The target is a DUF3617 family protein from Sphingomonadales, with this sequence: MKFSHITLAGICALSAASGAYAIAQGGDLSLLESVERGMWHLRAVGGGPSGAPVNQICVNDPAKLVQIQHGAAACEHYVVRSSATAVTVSYSCKGQGQGLTTIRKESPRLIHIQSQGIRNNAPFSFSVEGRRMSAC

The binder is a nanobody, which starts as: DVQLQESGGGLVQAGGSLRLSCAASGSVNSFNYMGWWRQAPGKEREFVARISRSGSTKLADSVKGRFTISIDSAENTLALQMNRLKPEDTAVYYCFAQWVIDYWGQGTQVTVSS

Modelled complex:
């Protein structure tokens, strides 16, 4: 079926499928529940600074991956977009800054994190590949 | 593994100058920003200066007009030029860099005698 039989009346309002943009669905971080806890190695990817080192972080709560710059701080999360493989989160850490993070999950042990925002009144941005290597 | 190594500390008389340098194992232009913090005996570590990848700088009020922060891309170092030093500038000075997480050097002692 296509637009072939849709009359202009009412159907244009229907096809005014408004939606040049998606609204966050579900309002949660359920994609991250399948991301494994443990010791993760983060490596710069995609146009990041040449020679950036591999970093190690211990992930005990995968939901905190959206706010690496702010660590364990209590921050509010707003899910901007989610799908079967990716989530974009806007987060705010009252008085300590905010950020916008996209996590794409390729597997429970392999993710990509892109994040940008403000911390200590200075801008930050990074794009990394994360691989789960071991227990912490 | 980011490694930061400070140099250039030492003993200087009040009114004198010192230049601190910080060498990084990765490109100094790869961080979101780099900077300097210091810790005097018995005190908490305090902010001194920072410089962003774009060259924007911020200095603590206590050092404005006396200290200058810069990046030397050819030498791949961060520098802190310290002029008109005062005894209260005596501290261990730590190089700092920000990327995915925070990175700290081991510190270099600056002692300003009266």
């Amino acid at each position: 079926m296509k637009f072939s039989h849709i009359t202009l009346a009412g159907i244009c309002a229907l096809s005014a499928a408004s939606g040049a943009y998606a609204i966050a669905q579900g309002g949660d971080l359920s994609l991250l529940e399948s991301v494994e806890r443990g010791m993760w190695h983060l490596r710069a990817v995609g146009g990041g600074p040449s020679g950036a080192p591999v970093n190690q972080i211990c992930v005990n709560d995968p939901a905190k991956l959206v706010q690496i710059q702010h660590g364990a701080a209590a921050c509010e999360h707003y899910v901007v977009r989610s799908s079967a493989t990716a989530v974009t989160v806007s987060y705010s850490c009252k008085g300590q800054g905010q950020g916008l993070t996209t996590i794409r999950k390729e597997s429970p042990r392999l993710i990509h994190i892109q994040s940008q925002g403000i911390r200590n009144n200075a801008p930050f941005s990074f794009s990394v590949e994360g691989r789960r290597m071991s227990a912490c | 593994d980011v490694q930061l190594q400070e140099s250039g500390g030492g003993l200087v008389q009040a009114g004198g100058s010192l230049r601190l340098s910080c060498a990084a194992s990765g490109s100094v232009n790869s961080f979101n920003y780099m900077g300097w913090w210091r810790q005097a005996p018995g005190k908490e570590r305090e902010f001194v200066a920072r410089i962003s990848r774009s060259g924007s700088t911020k200095l603590a009020d206590s050092v404005k007009g006396r200290f200058t922060i810069s990046i030397d891309s050819a030498e791949n170092t961060l520098a802190l030029q310290m002029n008109r030093l005062k005894p209260e500038d005596t501290a261990v000075y730590y190089c700092f860099a920000q990327w995915v997480i925070d990175y700290w050097g081991q510190g270099t002692q600056v002692t300003v005698s009266s």

The site combines target strands bearing Leu42, Ala44, Asn55, Arg119, Phe124 and Phe126, a loop from Pro49 to Val54, and helical Ile68 and Gln69. Residues are numbered sequentially along each chain, without an antibody numbering scheme, and every mutation is in the binder. However believable they seem, the structures and outcomes here are all computed, not measured. Each trial modifies the best design so far, called the incumbent, and is compared with it.

Q: What comes of changing Gln98 to Tyr and Trp99 to Phe in CDR3?

A: The variant is far inferior by the score. Originally, Gln98 and the backbone of Trp99 hydrogen-bond to target Gln69, while the tryptophan rests against target Ala44 and Phe126. The variant cannot be placed reliably. Losing the amide or shrinking the ring could be responsible, and the starting design stays.

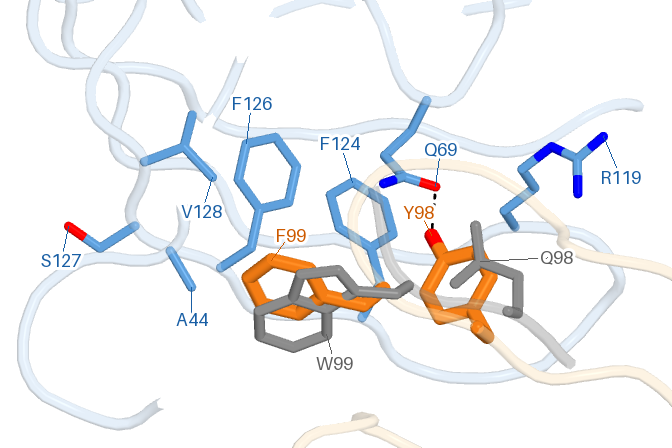
Gln98 to Tyr and Trp99 to Phe near target Ala44, Gln69 and Phe126, with old side chains gray, new ones orange and target residues blue. Dashes in these pictures mark polar contacts in a single prediction; a bond that most other predictions lack is treated as absent in the text.

Q: How does Gln98 to Asn fare alone?

A: It is superior by the score and becomes the incumbent. The shorter amide keeps the hydrogen bond to target Gln69, while binder Phe31 gains contact with target Pro49 and binder Trp99 with target Gly48. A shorter reach may let the neighboring loops settle closer.

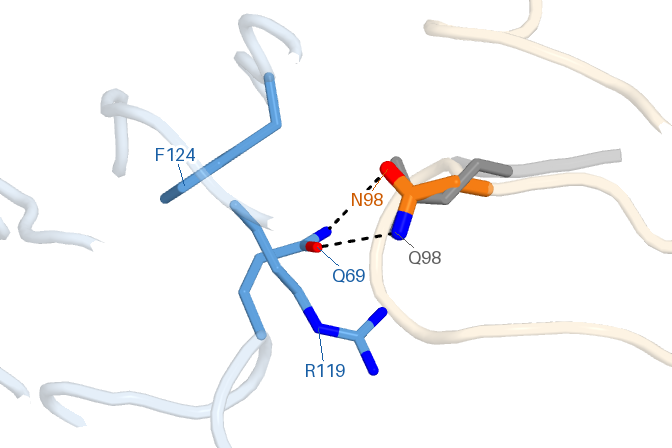
Gln98 to Asn beside target Gln69, Arg119 and Phe124.

Q: What about Ser27 to Asn with Tyr33 to Leu, both in CDR1?

A: By the score this pair is superior, and both mutations carry forward. Ser27 grazes target Ser50, and Asn27 grazes target Pro49 as well. Leu33 only brushes target Ala122, against which the tyrosine had packed. These faint contacts do not explain the gain.

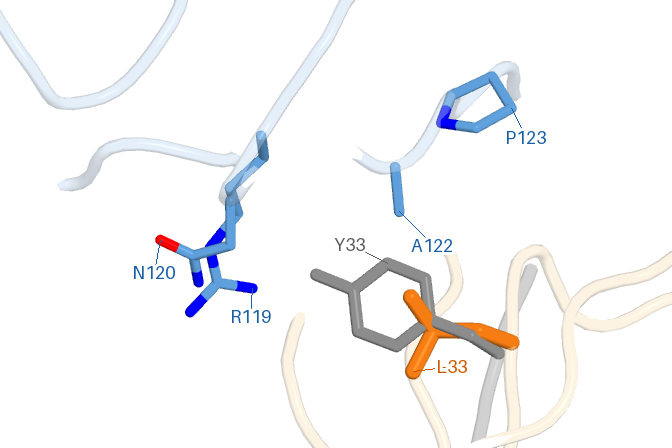
Tyr33 to Leu near target Arg119, Ala122 and Pro123.

Q: What happens with Gly26 to Leu and Trp99 to Tyr?

A: The result is inferior by the score and is dropped. Leu26 lies against target Ala52 and Pro53, where glycine made little contact. Tyr99 retains target Ala44, Pro49 and Phe126 but loses Gly48 and Val128, and binder Ser30 and Phe31 also give up contacts. The smaller ring may cover this surface less well, though the two mutations are not separated.

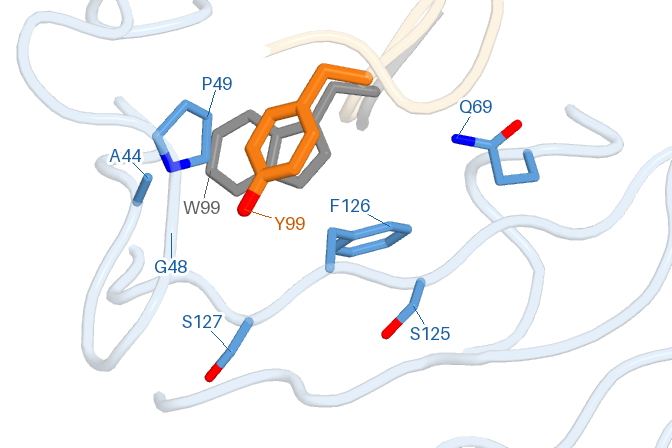
Trp99 to Tyr among target Ala44, Gly48, Pro49 and Phe126.

Q: How does CDR1 respond to Gly26 to Arg, Phe31 to Leu and Asn32 to Asp?

A: This design is inferior by a wide margin on the score, so the incumbent stands. Beforehand, Phe31 meets target Pro49, and Asn32 lies on target Phe124 and hydrogen-bonds to the backbone of target Ser125. No dependable arrangement emerges afterward. Aspartate lacks the amide's hydrogen-bond donor, which is one possible cause among the three changes.

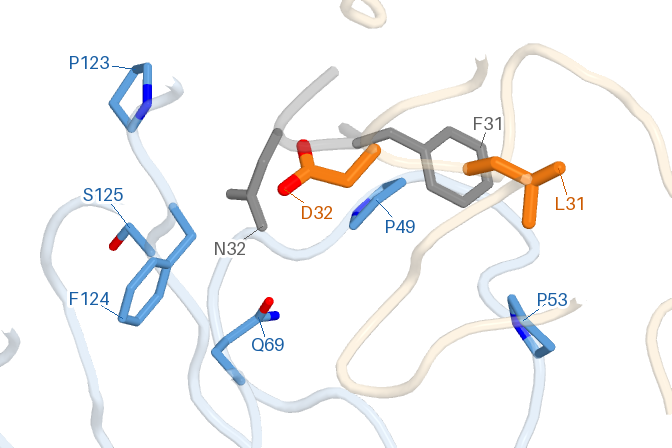
Phe31 to Leu and Asn32 to Asp near target Pro49, Phe124 and Ser125.

Q: What follows from Ser54 to Gly in CDR2 and Tyr103 to Thr in CDR3?

A: The pair proves superior by the score and is kept. Neither position touches the target steadily before or after, although Tyr103 met target Asn55 in the starting design. Elsewhere, binder Asn27 gains hydrogen bonds to the backbone of target Ser50 and Gly51, while some packing on target Gly48 and Pro49 disappears. The benefit seems indirect, perhaps a shift in how the binder sits against this loop.

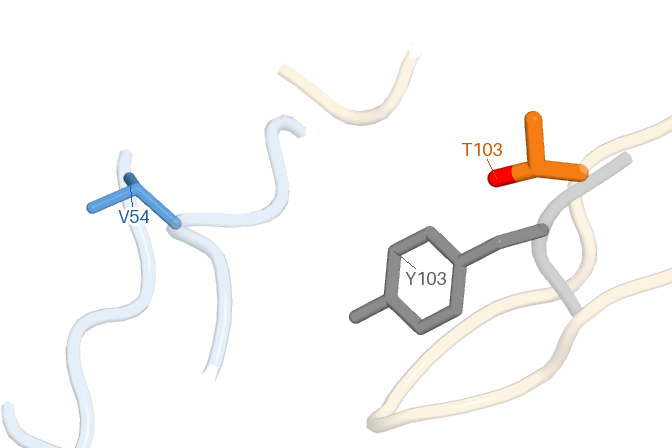
Tyr103 to Thr, shown with target Val54.

Q: What does Ser30 to Ala do?

A: It leaves the design about level by the score, and Ser30 is retained. Either side chain nestles against target Pro49 and Ala52, suggesting that the hydroxyl contributes little at this nonpolar spot.

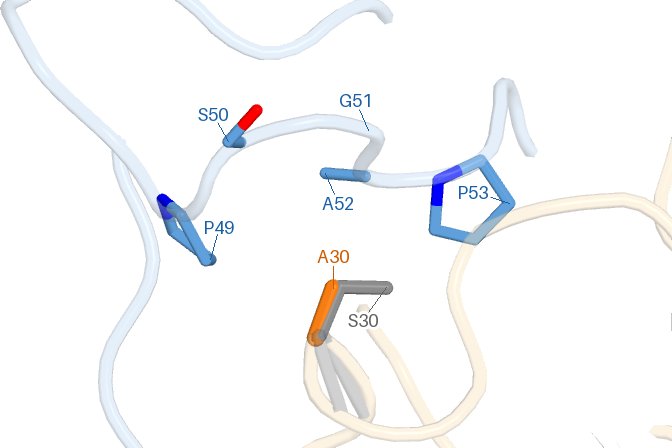
Ser30 to Ala beside the target loop from Pro49 to Pro53.

Q: How about Ser30 to Leu, Asn32 to Glu and Asp102 to Gln?

A: The score marks this combination as greatly inferior, and it is discarded. With no trustworthy placement, only the old contacts offer clues. Leucine may crowd target Pro49 and Ala52, glutamate may disrupt the bond to the backbone of target Ser125, and neutral glutamine cannot reproduce Asp102's salt bridge to target Arg119.

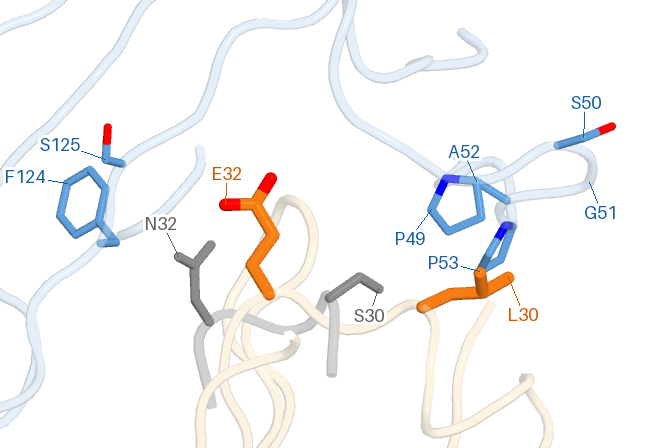
Ser30 to Leu and Asn32 to Glu near target Pro49, Ala52, Phe124 and Ser125.

Q: What is the effect of Trp99 to Tyr, Val100 to Leu and Ile101 to Phe?

A: Together they are inferior by the score, and none is adopted. Leu100 adds contact with target Val128, and Phe101 with target Ile57 and Ile68, but both lose backbone hydrogen bonds to target Asn55. Tyr99 bonds to the backbone of target Ser127 instead of Pro53, and binder Asn27 loses its bonds to the target loop. The added bulk apparently fails to repay the disturbed hydrogen bonding.

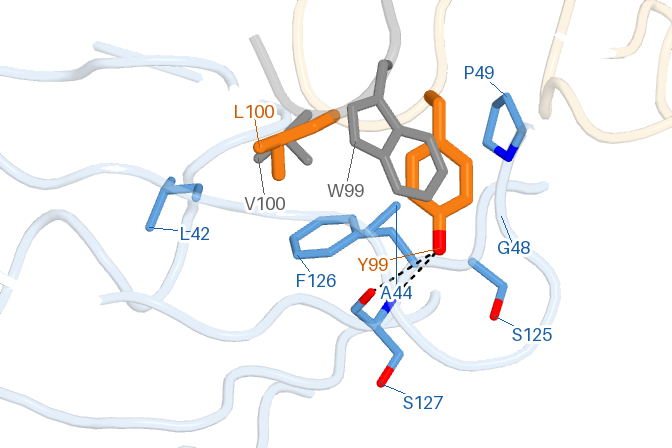
Trp99 to Tyr and Val100 to Leu among target Leu42, Ala44, Phe126 and Ser127.

Q: Where do Gly26 to Asn, Phe31 to Ile and Arg50 to Leu lead?

A: They give a design far inferior by the score, leaving the incumbent in place. Before the change, Gly26 skims the target loop, Phe31 leans on target Pro53, and Arg50 hydrogen-bonds to the backbone of target Asn120 and Asn121. A leucine side chain cannot make those bonds, but the variant's position is uncertain and no single cause can be assigned.

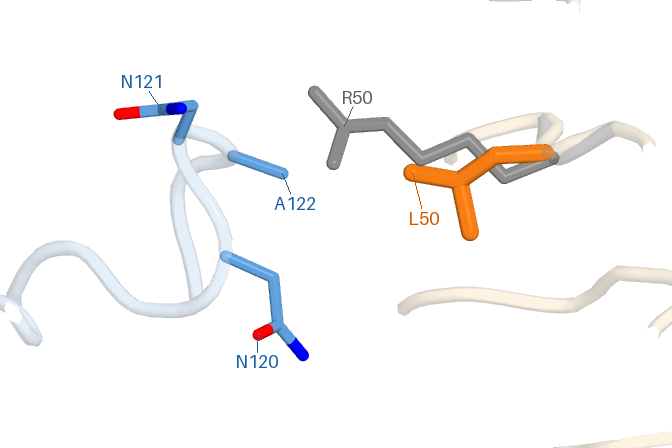
Arg50 to Leu, overlaid on the earlier design's pose, near target Asn120, Asn121 and Ala122.

Q: And Val100 to Ile by itself?

A: Isoleucine is inferior by the score, so valine stays. The backbone bonds to target Asn55 and Gln69 survive, but the side chain trades target Ile68 for Val128. Next door, binder Trp99 loses contact with target Pro49 and its bond to target Pro53. One extra carbon seems enough to nudge the tryptophan out of position.

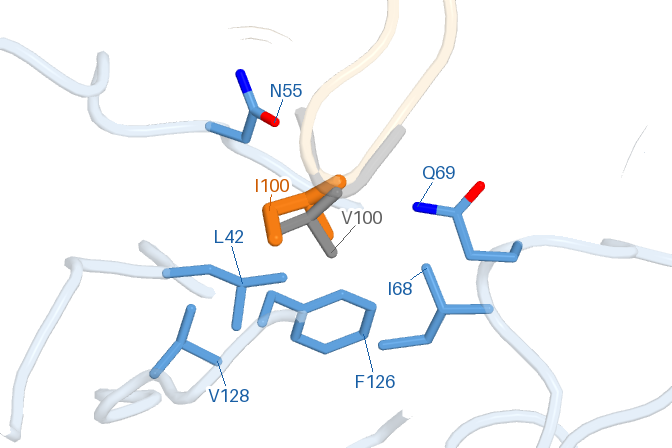
Val100 to Ile among target Leu42, Asn55, Ile68, Phe126 and Val128.

Q: What results from Phe31 to Arg, Arg53 to Pro and Asp102 to Ala?

A: By the score the variant is much inferior, and it is set aside. The incumbent uses these positions for packing on target Pro53, a hydrogen bond to the backbone of target Ser125, and the salt bridge to target Arg119. The variant has no convincing pose. Proline and alanine cannot supply those polar interactions, and proline may also distort CDR2.

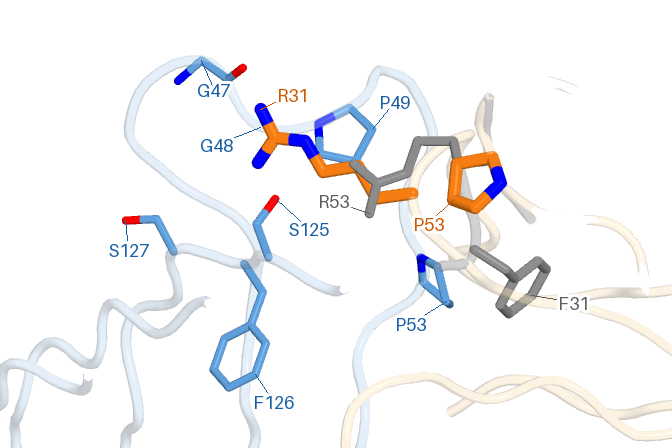
Phe31 to Arg and Arg53 to Pro, overlaid on the earlier design's pose, near target Pro49, Pro53 and Ser125.

Q: How do Leu33 to Tyr, Arg53 to Lys and Asp102 to Glu fare?

A: The trio is superior by the score and forms the new incumbent. The restored Tyr33 packs against target Ala122 and now hydrogen-bonds to target Arg119, with which Glu102 keeps the salt bridge. Lys53 gives up the bond to target Ser125 and merely grazes target Pro49. Binder Arg50 exchanges its bond to target Asn121 for contact with target Ala122. Engaging the target's arginine with both an acid and a hydroxyl may explain the gain, though no mutation is isolated.

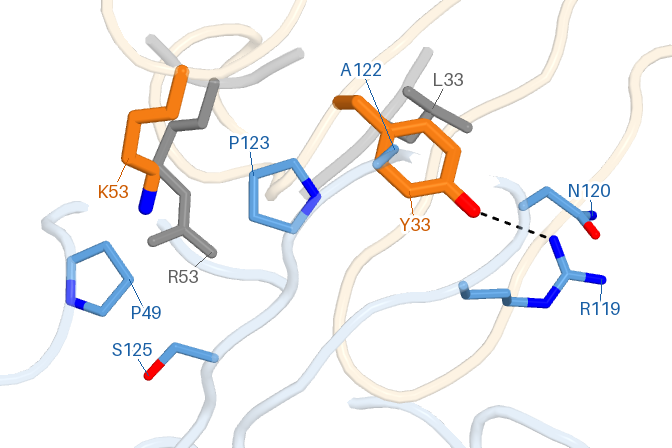
Leu33 to Tyr and Arg53 to Lys near target Pro49, Arg119, Ala122 and Ser125.

Q: What about Ser30 to Leu, Phe31 to Val and Trp99 to Leu?

A: This set is sharply inferior by the score and is not kept. All three original residues touch the target's Pro49 to Pro53 stretch, and Trp99 also spans to target Ala44 and Phe126. The variant cannot be positioned with confidence. Leucine has neither tryptophan's breadth nor its ring NH, a plausible part of the loss.

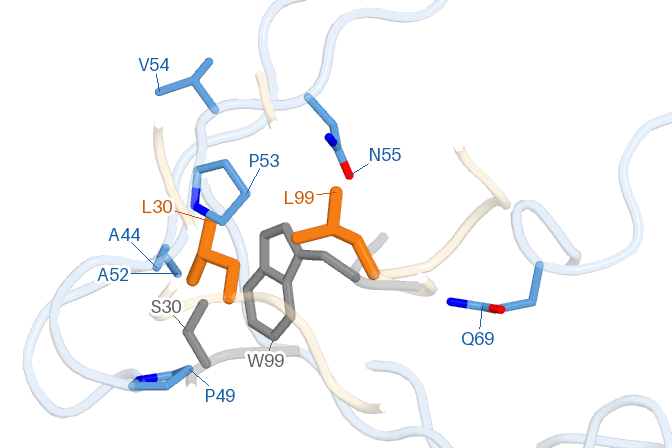
Trp99 to Leu and Ser30 to Leu, overlaid on the earlier design's pose, near target Ala44, Pro49, Ala52 and Pro53.

Q: What does Ser52 to Arg do in CDR2?

A: It makes the design far inferior by the score, so serine remains. Ser52 hardly reaches target Pro123, whereas arginine presses against it. That added contact does not explain the drop, though a long, charged side chain may be hard to accommodate there.

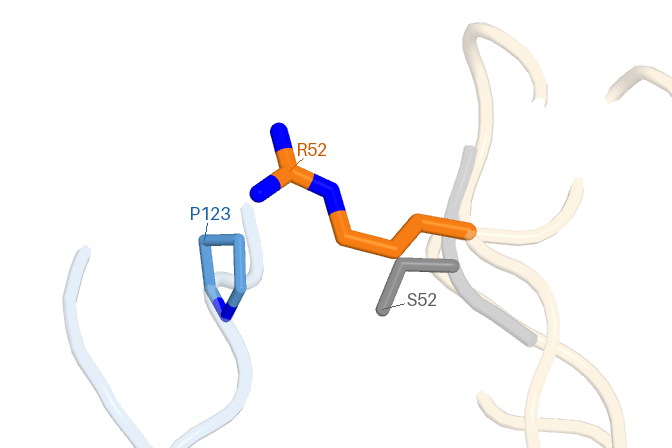
Ser52 to Arg beside target Pro123.

The best design overall carries Ser27 to Asn, Arg53 to Lys, Ser54 to Gly, Gln98 to Asn, Asp102 to Glu and Tyr103 to Thr. It is far superior to the start by the score, with a confidently predicted interface, and its sequence is: DVQLQESGGGLVQAGGSLRLSCAASGNVNSFNYMGWWRQAPGKEREFVARISKGGSTKLADSVKGRFTISIDSAENTLALQMNRLKPEDTAVYYCFANWVIETWGQGTQVTVSS

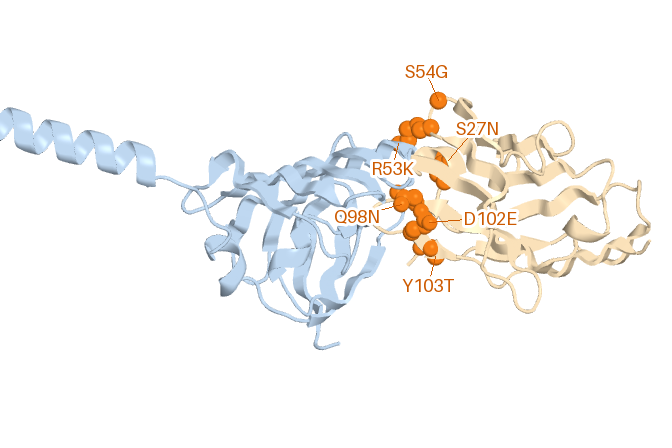
The whole final complex, with the target pale blue, the binder pale orange and side chains that differ from the start as orange spheres.

Against this target, the predictions favor a CDR3 with a broad aromatic Trp99 linking target Phe126 to the proline-bearing loop, and a compact Val100 against target Leu42 and Ile68. Around them, they favor a short amide at binder position 98 for target Gln69, backbone bonds from positions 100 and 101 to target Asn55, and an acid at 102 joining Tyr33 at target Arg119. Binder Asn27, Asn32 and Arg50 supply hydrogen bonds to the target backbone, while Phe31 and a small residue at 30 rest on the loop.

The predictions disfavor isoleucine at binder position 100 and arginine at 52, each tested alone. Smaller residues at 99, acids at 32, neutral residues at 102 and replacements for Gly26 or Phe31 also look unfavorable, though only from combined mutations. Preserving the fit and hydrogen bonding of CDR3 is expected to serve binding better than adding bulk.